The target is a DUF4365 domain-containing protein from Flavobacterium.

Target sequence: MTNRNPNIKTEFQGVRFVQGVVQDNHSIFQNLSRENDQGNDCYIEFVRNGLATNYGIFVQIKSGDSYKDSLGYKFTADKAHLEYWNQGLNLTVGIVFDPEIKKAFWVDVTSYLTSRPDIFTQSYHTIRVDKANEFSEATFPAFIEYCFSFRQLFSSYEKFGRALEWFANIDNSSMDILDKVST

Starting nanobody binder, numbered sequentially: QVQLQESGGGLVQAGGSLRLSCAASGQTFSILMMGWFRQAPGKEREFVALIFWISGSAYYADSVQGRFTISRDNAETTVYLQMNSLKPEDTAVYYCAAQDVSRGTYGYQYHYWGQGTQVTVSS

Predicted starting complex, target first:
């Protein structure tokens, strides 16, 4: 038996917890495989009123004591992951699982990256995760509505931003003032 | 940015009703959700209700479930809180809040807050 990373057990606990929340609310949890350990851990497809919605989100799960400190929960990722998520059109959510209290907390990574273009010069970046963002069976219905509302708003931003780029063909450099338009 | 103005507070007898309004103005096109919070003297601010702007789906604190209704008027960018069967323990300053997805949401964080409106329920 060679070295086993003790965090592997903790990671599986976090993934199982998230899977349980999703399945207890009758939505679809799909594990994702990545050879280089980069990208997302799972894809959640939402089921509403017993009907598949064909809408889902990508999720990255962080588990263990290394994802909290004296200021609270943190979601840390390297530049390669941050760039990968920033290029996607789908909502990406980060989840921190605390195995000590067996609770999970989420952060909207997509919105964070849109609002913080300055961080892409860093090798690593830490996103603070608010304890008010509990990810649980009780909060999952509101979480679904957050994700659907984001999808509708994001689509509107894409249309608005493309219209401004069209009107400002000569002034494409001035699109900096529209910092909320697509990646 | 976005400005929020509450109205409709006042004094009401227990068992009565009030309707609070919150008008949002400014750059409101990226508002994802709006909510109501309240703070009684000497207590922490507590969640009352939220509504997701586009879908209209609403969620409530357990203490007000079945008595309060949050709703919206898309034409005026206004959110309402209909408060029925009021109790003395509902006495508080009620605050409207809004989340703007363009400001970097981290979940249920709110970026804009109104100044509050007083609701007093006498026994």
């Amino acid at each position: 038996m060679t070295n086993r990373n003790p965090n592997i057990k903790t990671e599986f606990q976090g993934v199982r917890f998230v899977q349980g929340v999703v399945q207890d609310n009758h939505s679809i949890f799909q594990n994702l495989s990545r050879e280089n350990d980069q990208g997302n851990d799972c894809y959640i497809e939402f089921v509403r009123n017993g009907l598949a919605t064909n809408y889902g989100i990508f999720v990255q799960i962080k588990s263990g004591d290394s994802y909290k400190d004296s200021l609270g929960y943190k979601f840390t990722a390297d530049k390669a992951h941050l760039e990968y998520w920033n290029q996607g059109l789908n909502l990406t959510v980060g989840i921190v699982f605390d195995p000590e209290i067996k609770k999970a907390f989420w952060v909207d990574v997509t919105s964070y990256l849109t609002s913080r273009p300055d961080i892409f010069t860093q090798s690593y970046h830490t996103i603070r995760v608010d304890k008010a963002n509990e990810f649980s069976e009780a909060t999952f219905p509101a979480f679904i509505e957050y994700c659907f509302s984001f999808r509708q708003l994001f689509s509107s931003y894409e249309k608005f931003g493309r219209a401004l780029e069209w009107f400002a063909n000569i002034d494409n450099s001035s699109m900096d003032i529209l910092d909320k338009v697509s990646t | 940015q976005v400005q929020l103005q509450e109205s409709g507070g006042g004094l009401v007898q227990a068992g009565g009703s009030l309707r609070l309004s919150c008008a949002a103005s400014g750059q409101t096109f990226s508002i994802l959700m709006m909510g109501w919070f309240r703070q009684a003297p000497g207590k922490e601010r507590e969640f009352v209700a939220l509504i997701f702007w586009i879908s209209g789906s609403a969620y409530y604190a357990d203490s007000v479930q079945g008595r309060f209704t949050i709703s919206r008027d898309n034409a005026e960018t206004t959110v309402y809180l209909q408060m029925n069967s009021l109790k003395p323990e509902d006495t508080a300053v009620y605050y409207c809040a809004a989340q703007d997805v363009s400001r970097g949401t981290y979940g249920y964080q709110y970026h804009y807050w109104g100044q509050g409106t007083q609701v007093t329920v006498s026994s």

All structures and outcomes here are computed predictions, and nothing has been measured.

## Trial 1

Problem: Does Y59F give the binder better predicted affinity than the starting design has?

Solution: Yes, better predicted affinity. The starting design cannot be placed reliably on the target, whereas the mutant can, with F59 in CDR2 resting against target P141, A142 and E145. Removing the hydroxyl plausibly suits the nonpolar proline and alanine. This mutant becomes the current lead.

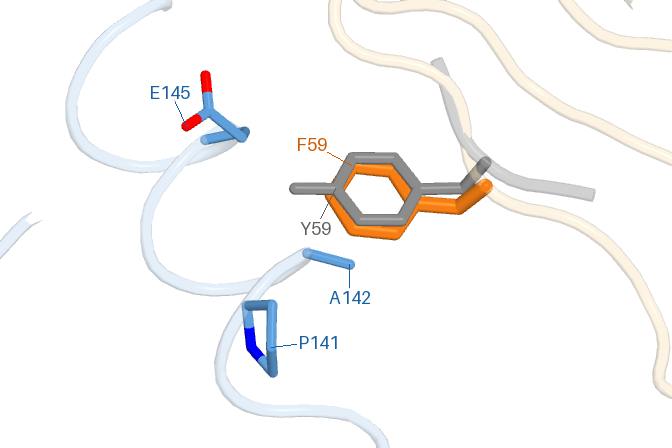
Y59F beside target P141, A142 and E145, with the old side chain gray, the new one orange and target residues blue. Only one of the repeated predictions is pictured each time, with dashes for its possible hydrogen bonds; only those that persist from model to model count as bonds in the text.

## Trial 2

Problem: What verdict would you give F52Y for binding the target?

Solution: Very unfavourable; predicted binding drops sharply. F52 in CDR2 lies against target A142, E145 and Y146, but the tyrosine variant has no dependable pose. The added hydroxyl may be crowded or lack a partner. The current lead stands.

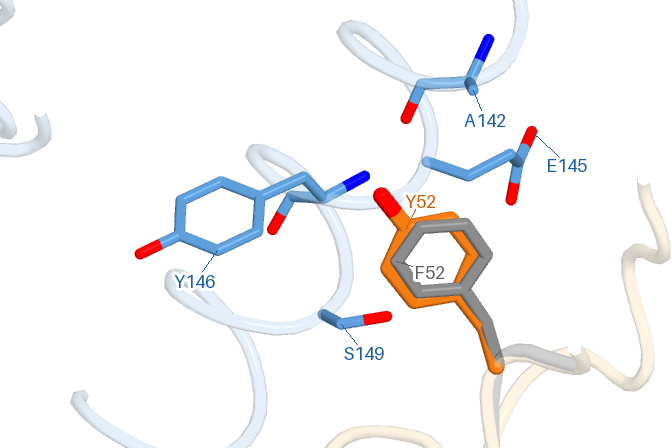
F52Y laid onto the earlier pose, near target A142, E145 and Y146.

## Trial 3

Problem: True or false: I31L with I54L would cost the binder some predicted binding.

Solution: True, predicted binding is lost, and the pair is dropped. Position 31 in CDR1 still only grazes target L153, and position 54 in CDR2 still meets Q152 and L153. Elsewhere, binder T105 loses side-chain hydrogen bonds to target S111 and Y146. That may explain the decline, but neither mutation can be singled out.

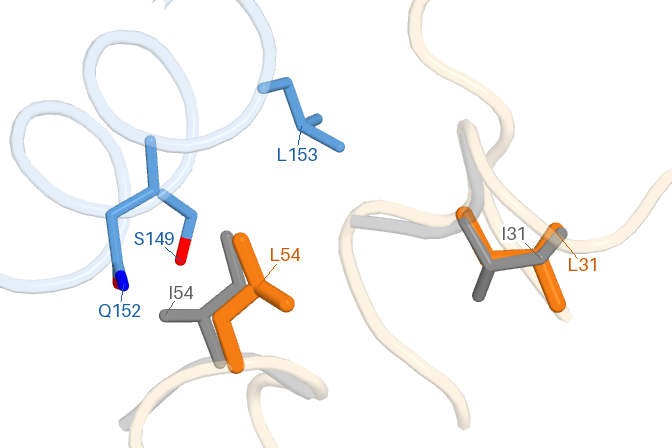
I31L and I54L near target Q152 and L153, with the old binder laid onto the new pose.

## Trial 4

Problem: Is there any predicted binding benefit from S102I with T105N, both in CDR3?

Solution: None. The pair is a predicted liability and is discarded. S102 touches target Y157, while isoleucine finds no steady partner. N105 keeps the backbone hydrogen bond to target S111, but loses threonine's side-chain bonds to S111 and Y146 and its packing against Y146. Either change could be responsible.

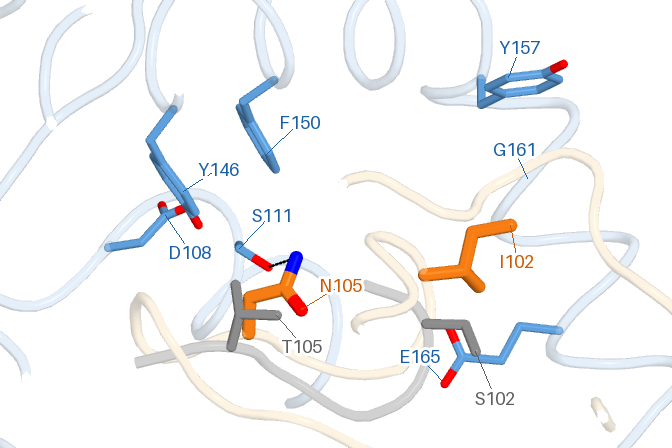
S102I and T105N with target S111, Y146 and Y157.

## Trial 5

Problem: Does L32V give better predicted affinity than the current lead has?

Solution: No, about equal predicted affinity, so L32 stays. This CDR1 leucine reaches target Y146, S149, F150 and L153, a largely hydrophobic patch, while the shorter valine reaches only L153. Binder Y106 gains contact with target S111, which might compensate.

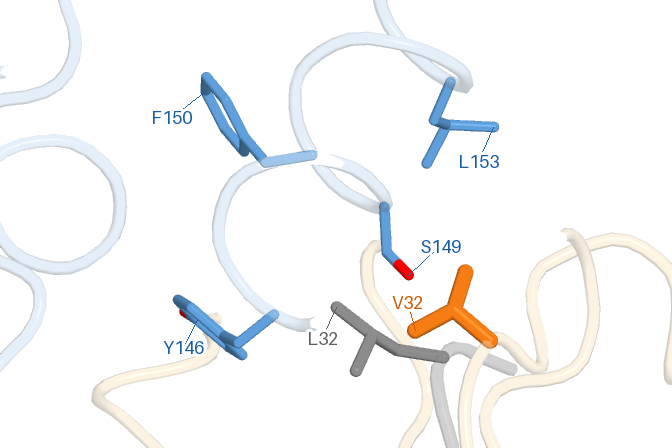
L32V facing target Y146, S149, F150 and L153.

## Trial 6

Problem: How would you judge L32F with S102F for binding?

Solution: Unfavourable; predicted binding goes down, and neither is kept. F32 retains leucine's partners, but F102 loses target Y157. Binder T105 gains a backbone hydrogen bond to Y146, yet binder F52, S55 and V101 lose their links to target A142, E145 and F150, respectively. The extra bulk may displace neighbours, though the responsible ring is unclear.

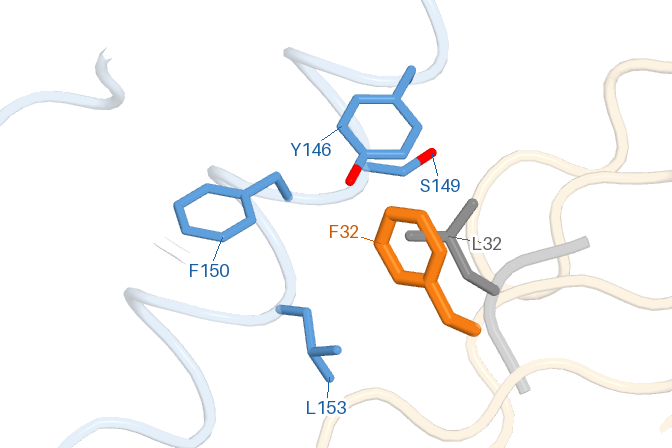
L32F against target Y146, S149, F150 and L153.

## Trial 7

Problem: True or false: Y108Q would weaken predicted binding.

Solution: True, the predicted loss is large, and Y108 stays. This CDR3 tyrosine leans on target W106 and N133, hydrogen-bonds to N133 through its own backbone, and bonds to the backbone of F143. With glutamine, no reliable pose emerges. A flexible polar side chain probably cannot replace a broad ring beside tryptophan.

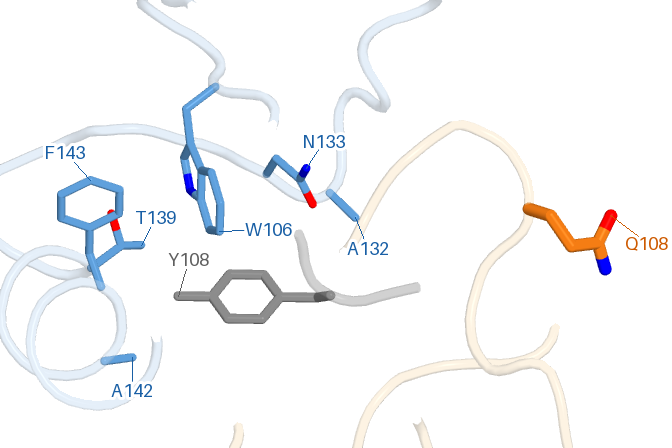
Y108Q laid onto the earlier pose, near target W106, N133 and F143.

## Trial 8

Problem: Does modelling show any binding benefit from F29Y with F59V?

Solution: None. The pair is a severe predicted liability and is set aside. In the current lead, F29 in CDR1 meets target Y157, and F59 covers P141, A142 and E145. Adding a hydroxyl to one while shrinking the other leaves no trustworthy placement, and this trial cannot separate the effects.

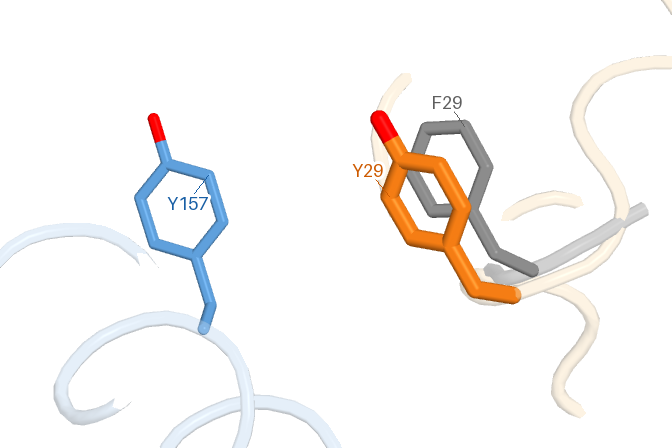
F29Y beside target Y157.

## Trial 9

Problem: Does F59V alone give better predicted affinity than the current lead has?

Solution: No, far poorer predicted affinity, so F59 remains. The pose again becomes uncertain. Valine is hydrophobic but probably too short to cover target P141, A142 and E145 as the ring does. This mutation is enough to account for trial 8, leaving the effect of F29Y unknown.

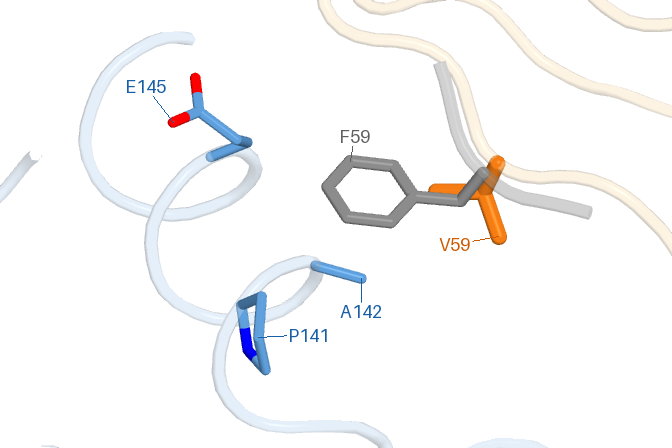
F59V near target P141, A142 and E145.

## Trial 10

Problem: What is your verdict on F29R with F59W?

Solution: Unfavourable; predicted binding falls, and the current lead holds. R29 gives up target Y157 and only brushes L153. W59 keeps P141 and A142 but loses E145, while binder F52 loses A142. The larger ring may fit less neatly, although arginine could also contribute.

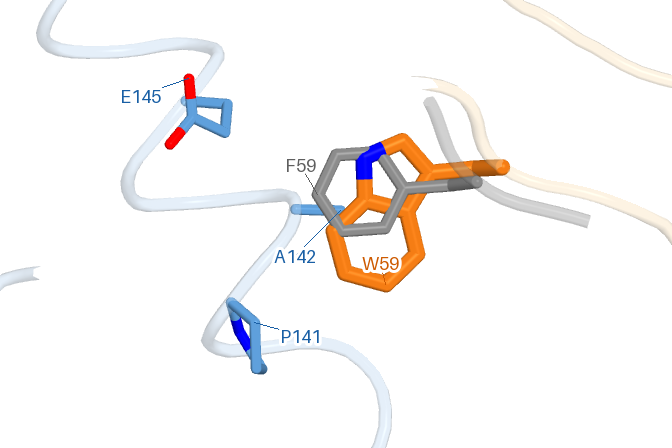
F59W with target P141, A142 and E145.

## Trial 11

Problem: True or false: S55V with F59S would cost some predicted binding.

Solution: True, much predicted binding is lost, and both are rejected. S55 in CDR2 hydrogen-bonds to target E145, which a valine side chain cannot do, and F59S removes the ring covering P141, A142 and E145. The variant cannot be positioned with confidence. Given trial 9, losing the ring may suffice.

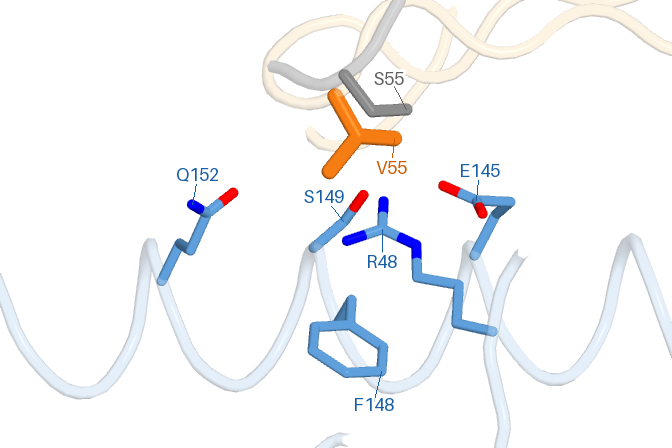
S55V laid onto the earlier pose, near target R48, E145 and S149.

## Trial 12

Problem: Is any binding benefit expected from S30L with I54L?

Solution: Yes, a predicted benefit, and this becomes the current lead. S30 in CDR1 only skims target L153, whereas leucine settles against Y157. Position 54 keeps Q152 and L153, and binder Y106 gains contact with target S111. Leucine against an aromatic ring is a plausible source of the gain, but neither mutation is tested alone.

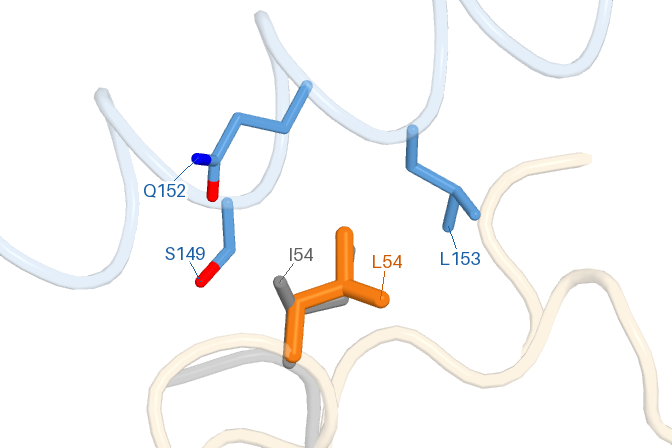
I54L beside target S149, Q152 and L153.

## Trial 13

Problem: Does L32I improve on the current lead's predicted affinity?

Solution: No, poorer predicted affinity, so L32 is retained. Isoleucine keeps target L153 but loses Y146, S149 and F150, and binder T105 loses a hydrogen bond to target D108. Valine sheds the same position 32 contacts in an earlier lead without a clear penalty, so those contacts alone do not explain the result.

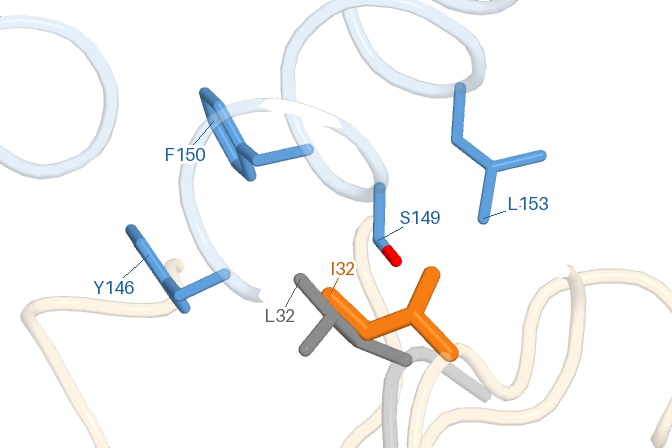
L32I facing target Y146, S149, F150 and L153.

## Trial 14

Problem: What verdict would you give S57K with Y108W?

Solution: Neutral; predicted binding is flat, and the pair is not adopted. In CDR2, K57 trades serine's hydrogen bond to target E145 for a salt bridge, but approaches the like-charged R48. W108 keeps target W106 and N133 and adds A142 and Y146, while losing the backbone bond to N133. Binder Y106 gains a backbone bond to target S111, and binder T105 loses its bond to D108. Gains and losses may cancel.

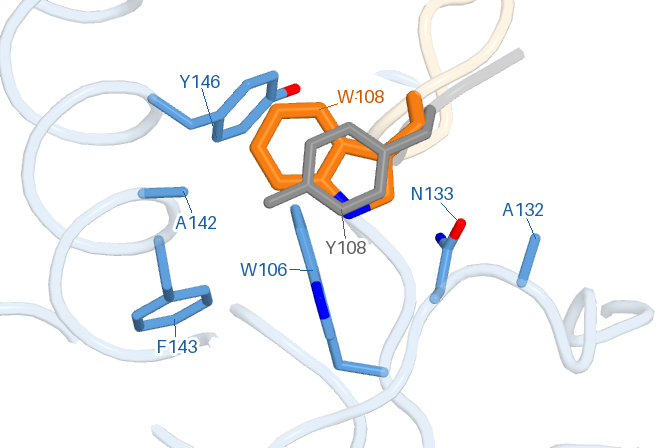
Y108W among target W106, N133, A142 and Y146.

## Trial 15

Problem: True or false: T105Q would reduce predicted binding.

Solution: True, predicted binding is lost, so T105 stays. Threonine hydrogen-bonds to target D108, S111 and Y146, while glutamine engages only S111, without the backbone bond. Binder Y108 gains contact with Y146, but binder Y106 loses its S111 packing and its hydrogen bond to target S115. Together with trial 4, this suggests that a compact hydroxyl fits better than a longer amide.

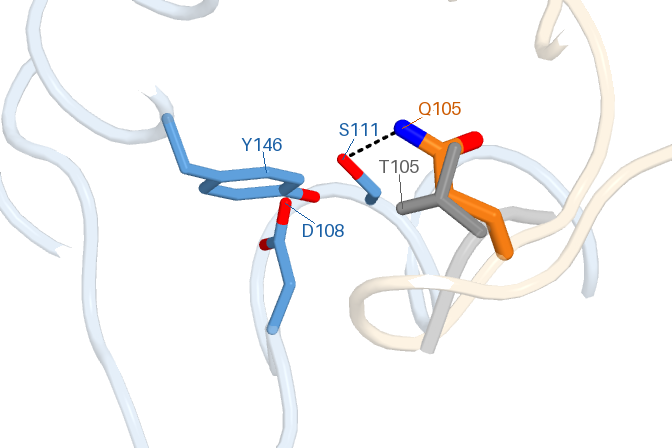
T105Q with target D108, S111 and Y146.

## Trial 16

Problem: Is there any predicted binding benefit from L30S with F59Y?

Solution: None. These reversions are a large predicted liability and are dropped. S30 only grazes target L153 and Y157, and binder Y106 loses its packing against target S111. Y59 keeps phenylalanine's partners and even adds a hydrogen bond to the P141 backbone. The decline agrees with trials 1 and 12, though the contacts do not show why tyrosine would be disfavoured.

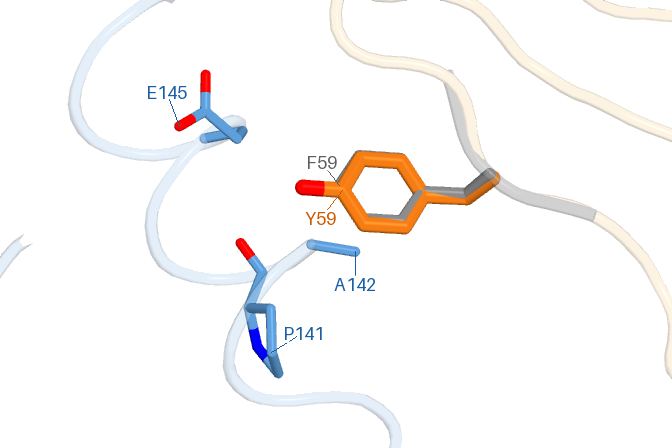
F59Y beside target P141, A142 and E145.

## Trial 17

Problem: Does F29S give better predicted affinity than the current lead has?

Solution: Yes, better predicted affinity, and it is kept. F29, by now resting against target F160, gives way to a serine that just brushes L153. Binder Y106 gains a backbone hydrogen bond to target S111, while binder Y108 loses one to N133. These contacts do not clearly explain the gain.

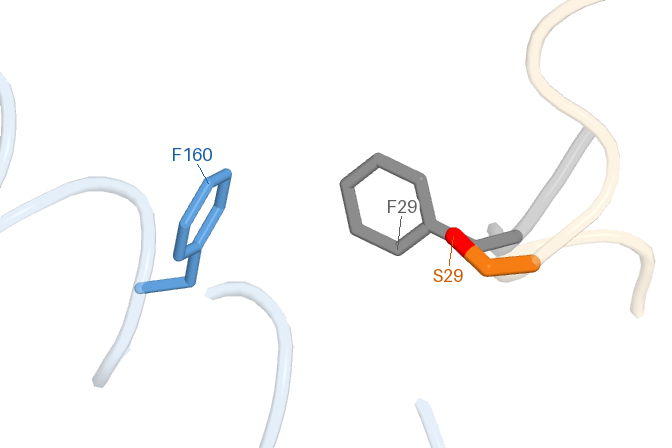
F29S near target F160.

## What the predictions favor

The best design carries F29S, S30L, I54L and Y59F. Its predicted binding is far better than the starting design's, with a moderately confident interface.

Final sequence: QVQLQESGGGLVQAGGSLRLSCAASGQTSLILMMGWFRQAPGKEREFVALIFWLSGSAFYADSVQGRFTISRDNAETTVYLQMNSLKPEDTAVYYCAAQDVSRGTYGYQYHYWGQGTQVTVSS

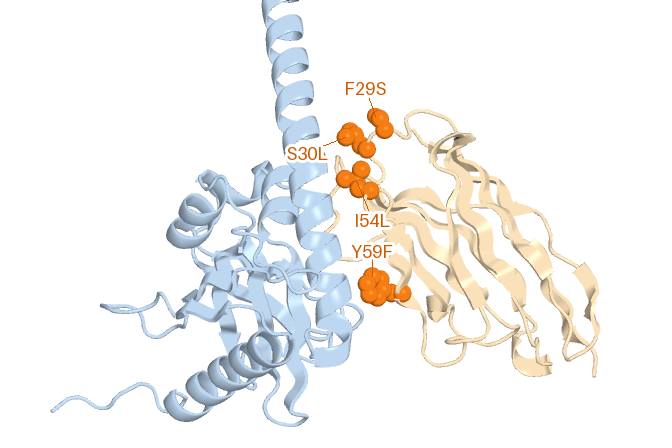
The final complex, with the target pale blue, the binder pale orange and side chains changed from the start as orange spheres.

The predictions favor hydrophobic coverage of the target's helical surface from P141 to Y157. Binder F52 and F59 supply rings around A142 and E145, with binder S55 hydrogen-bonding to E145. Binder L32, L54 and V101 gather around target L153, while L30 and S102 meet Y157. Position 29 does better with serine than with phenylalanine.

In CDR3, the models favor the small hydroxyl of T105 for bonding to target S111 and Y146. Binder Y106 adds hydrogen bonds to target D108, S111, S115 and N133, and position 108 appears to need an aromatic ring against target W106.

The predictions argue against tyrosine at binder position 52 or 59, small side chains at 59, isoleucine at 32, and glutamine at 105 or 108. Bulky hydrophobic residues at 102 also look unpromising, although they are tested only alongside other mutations.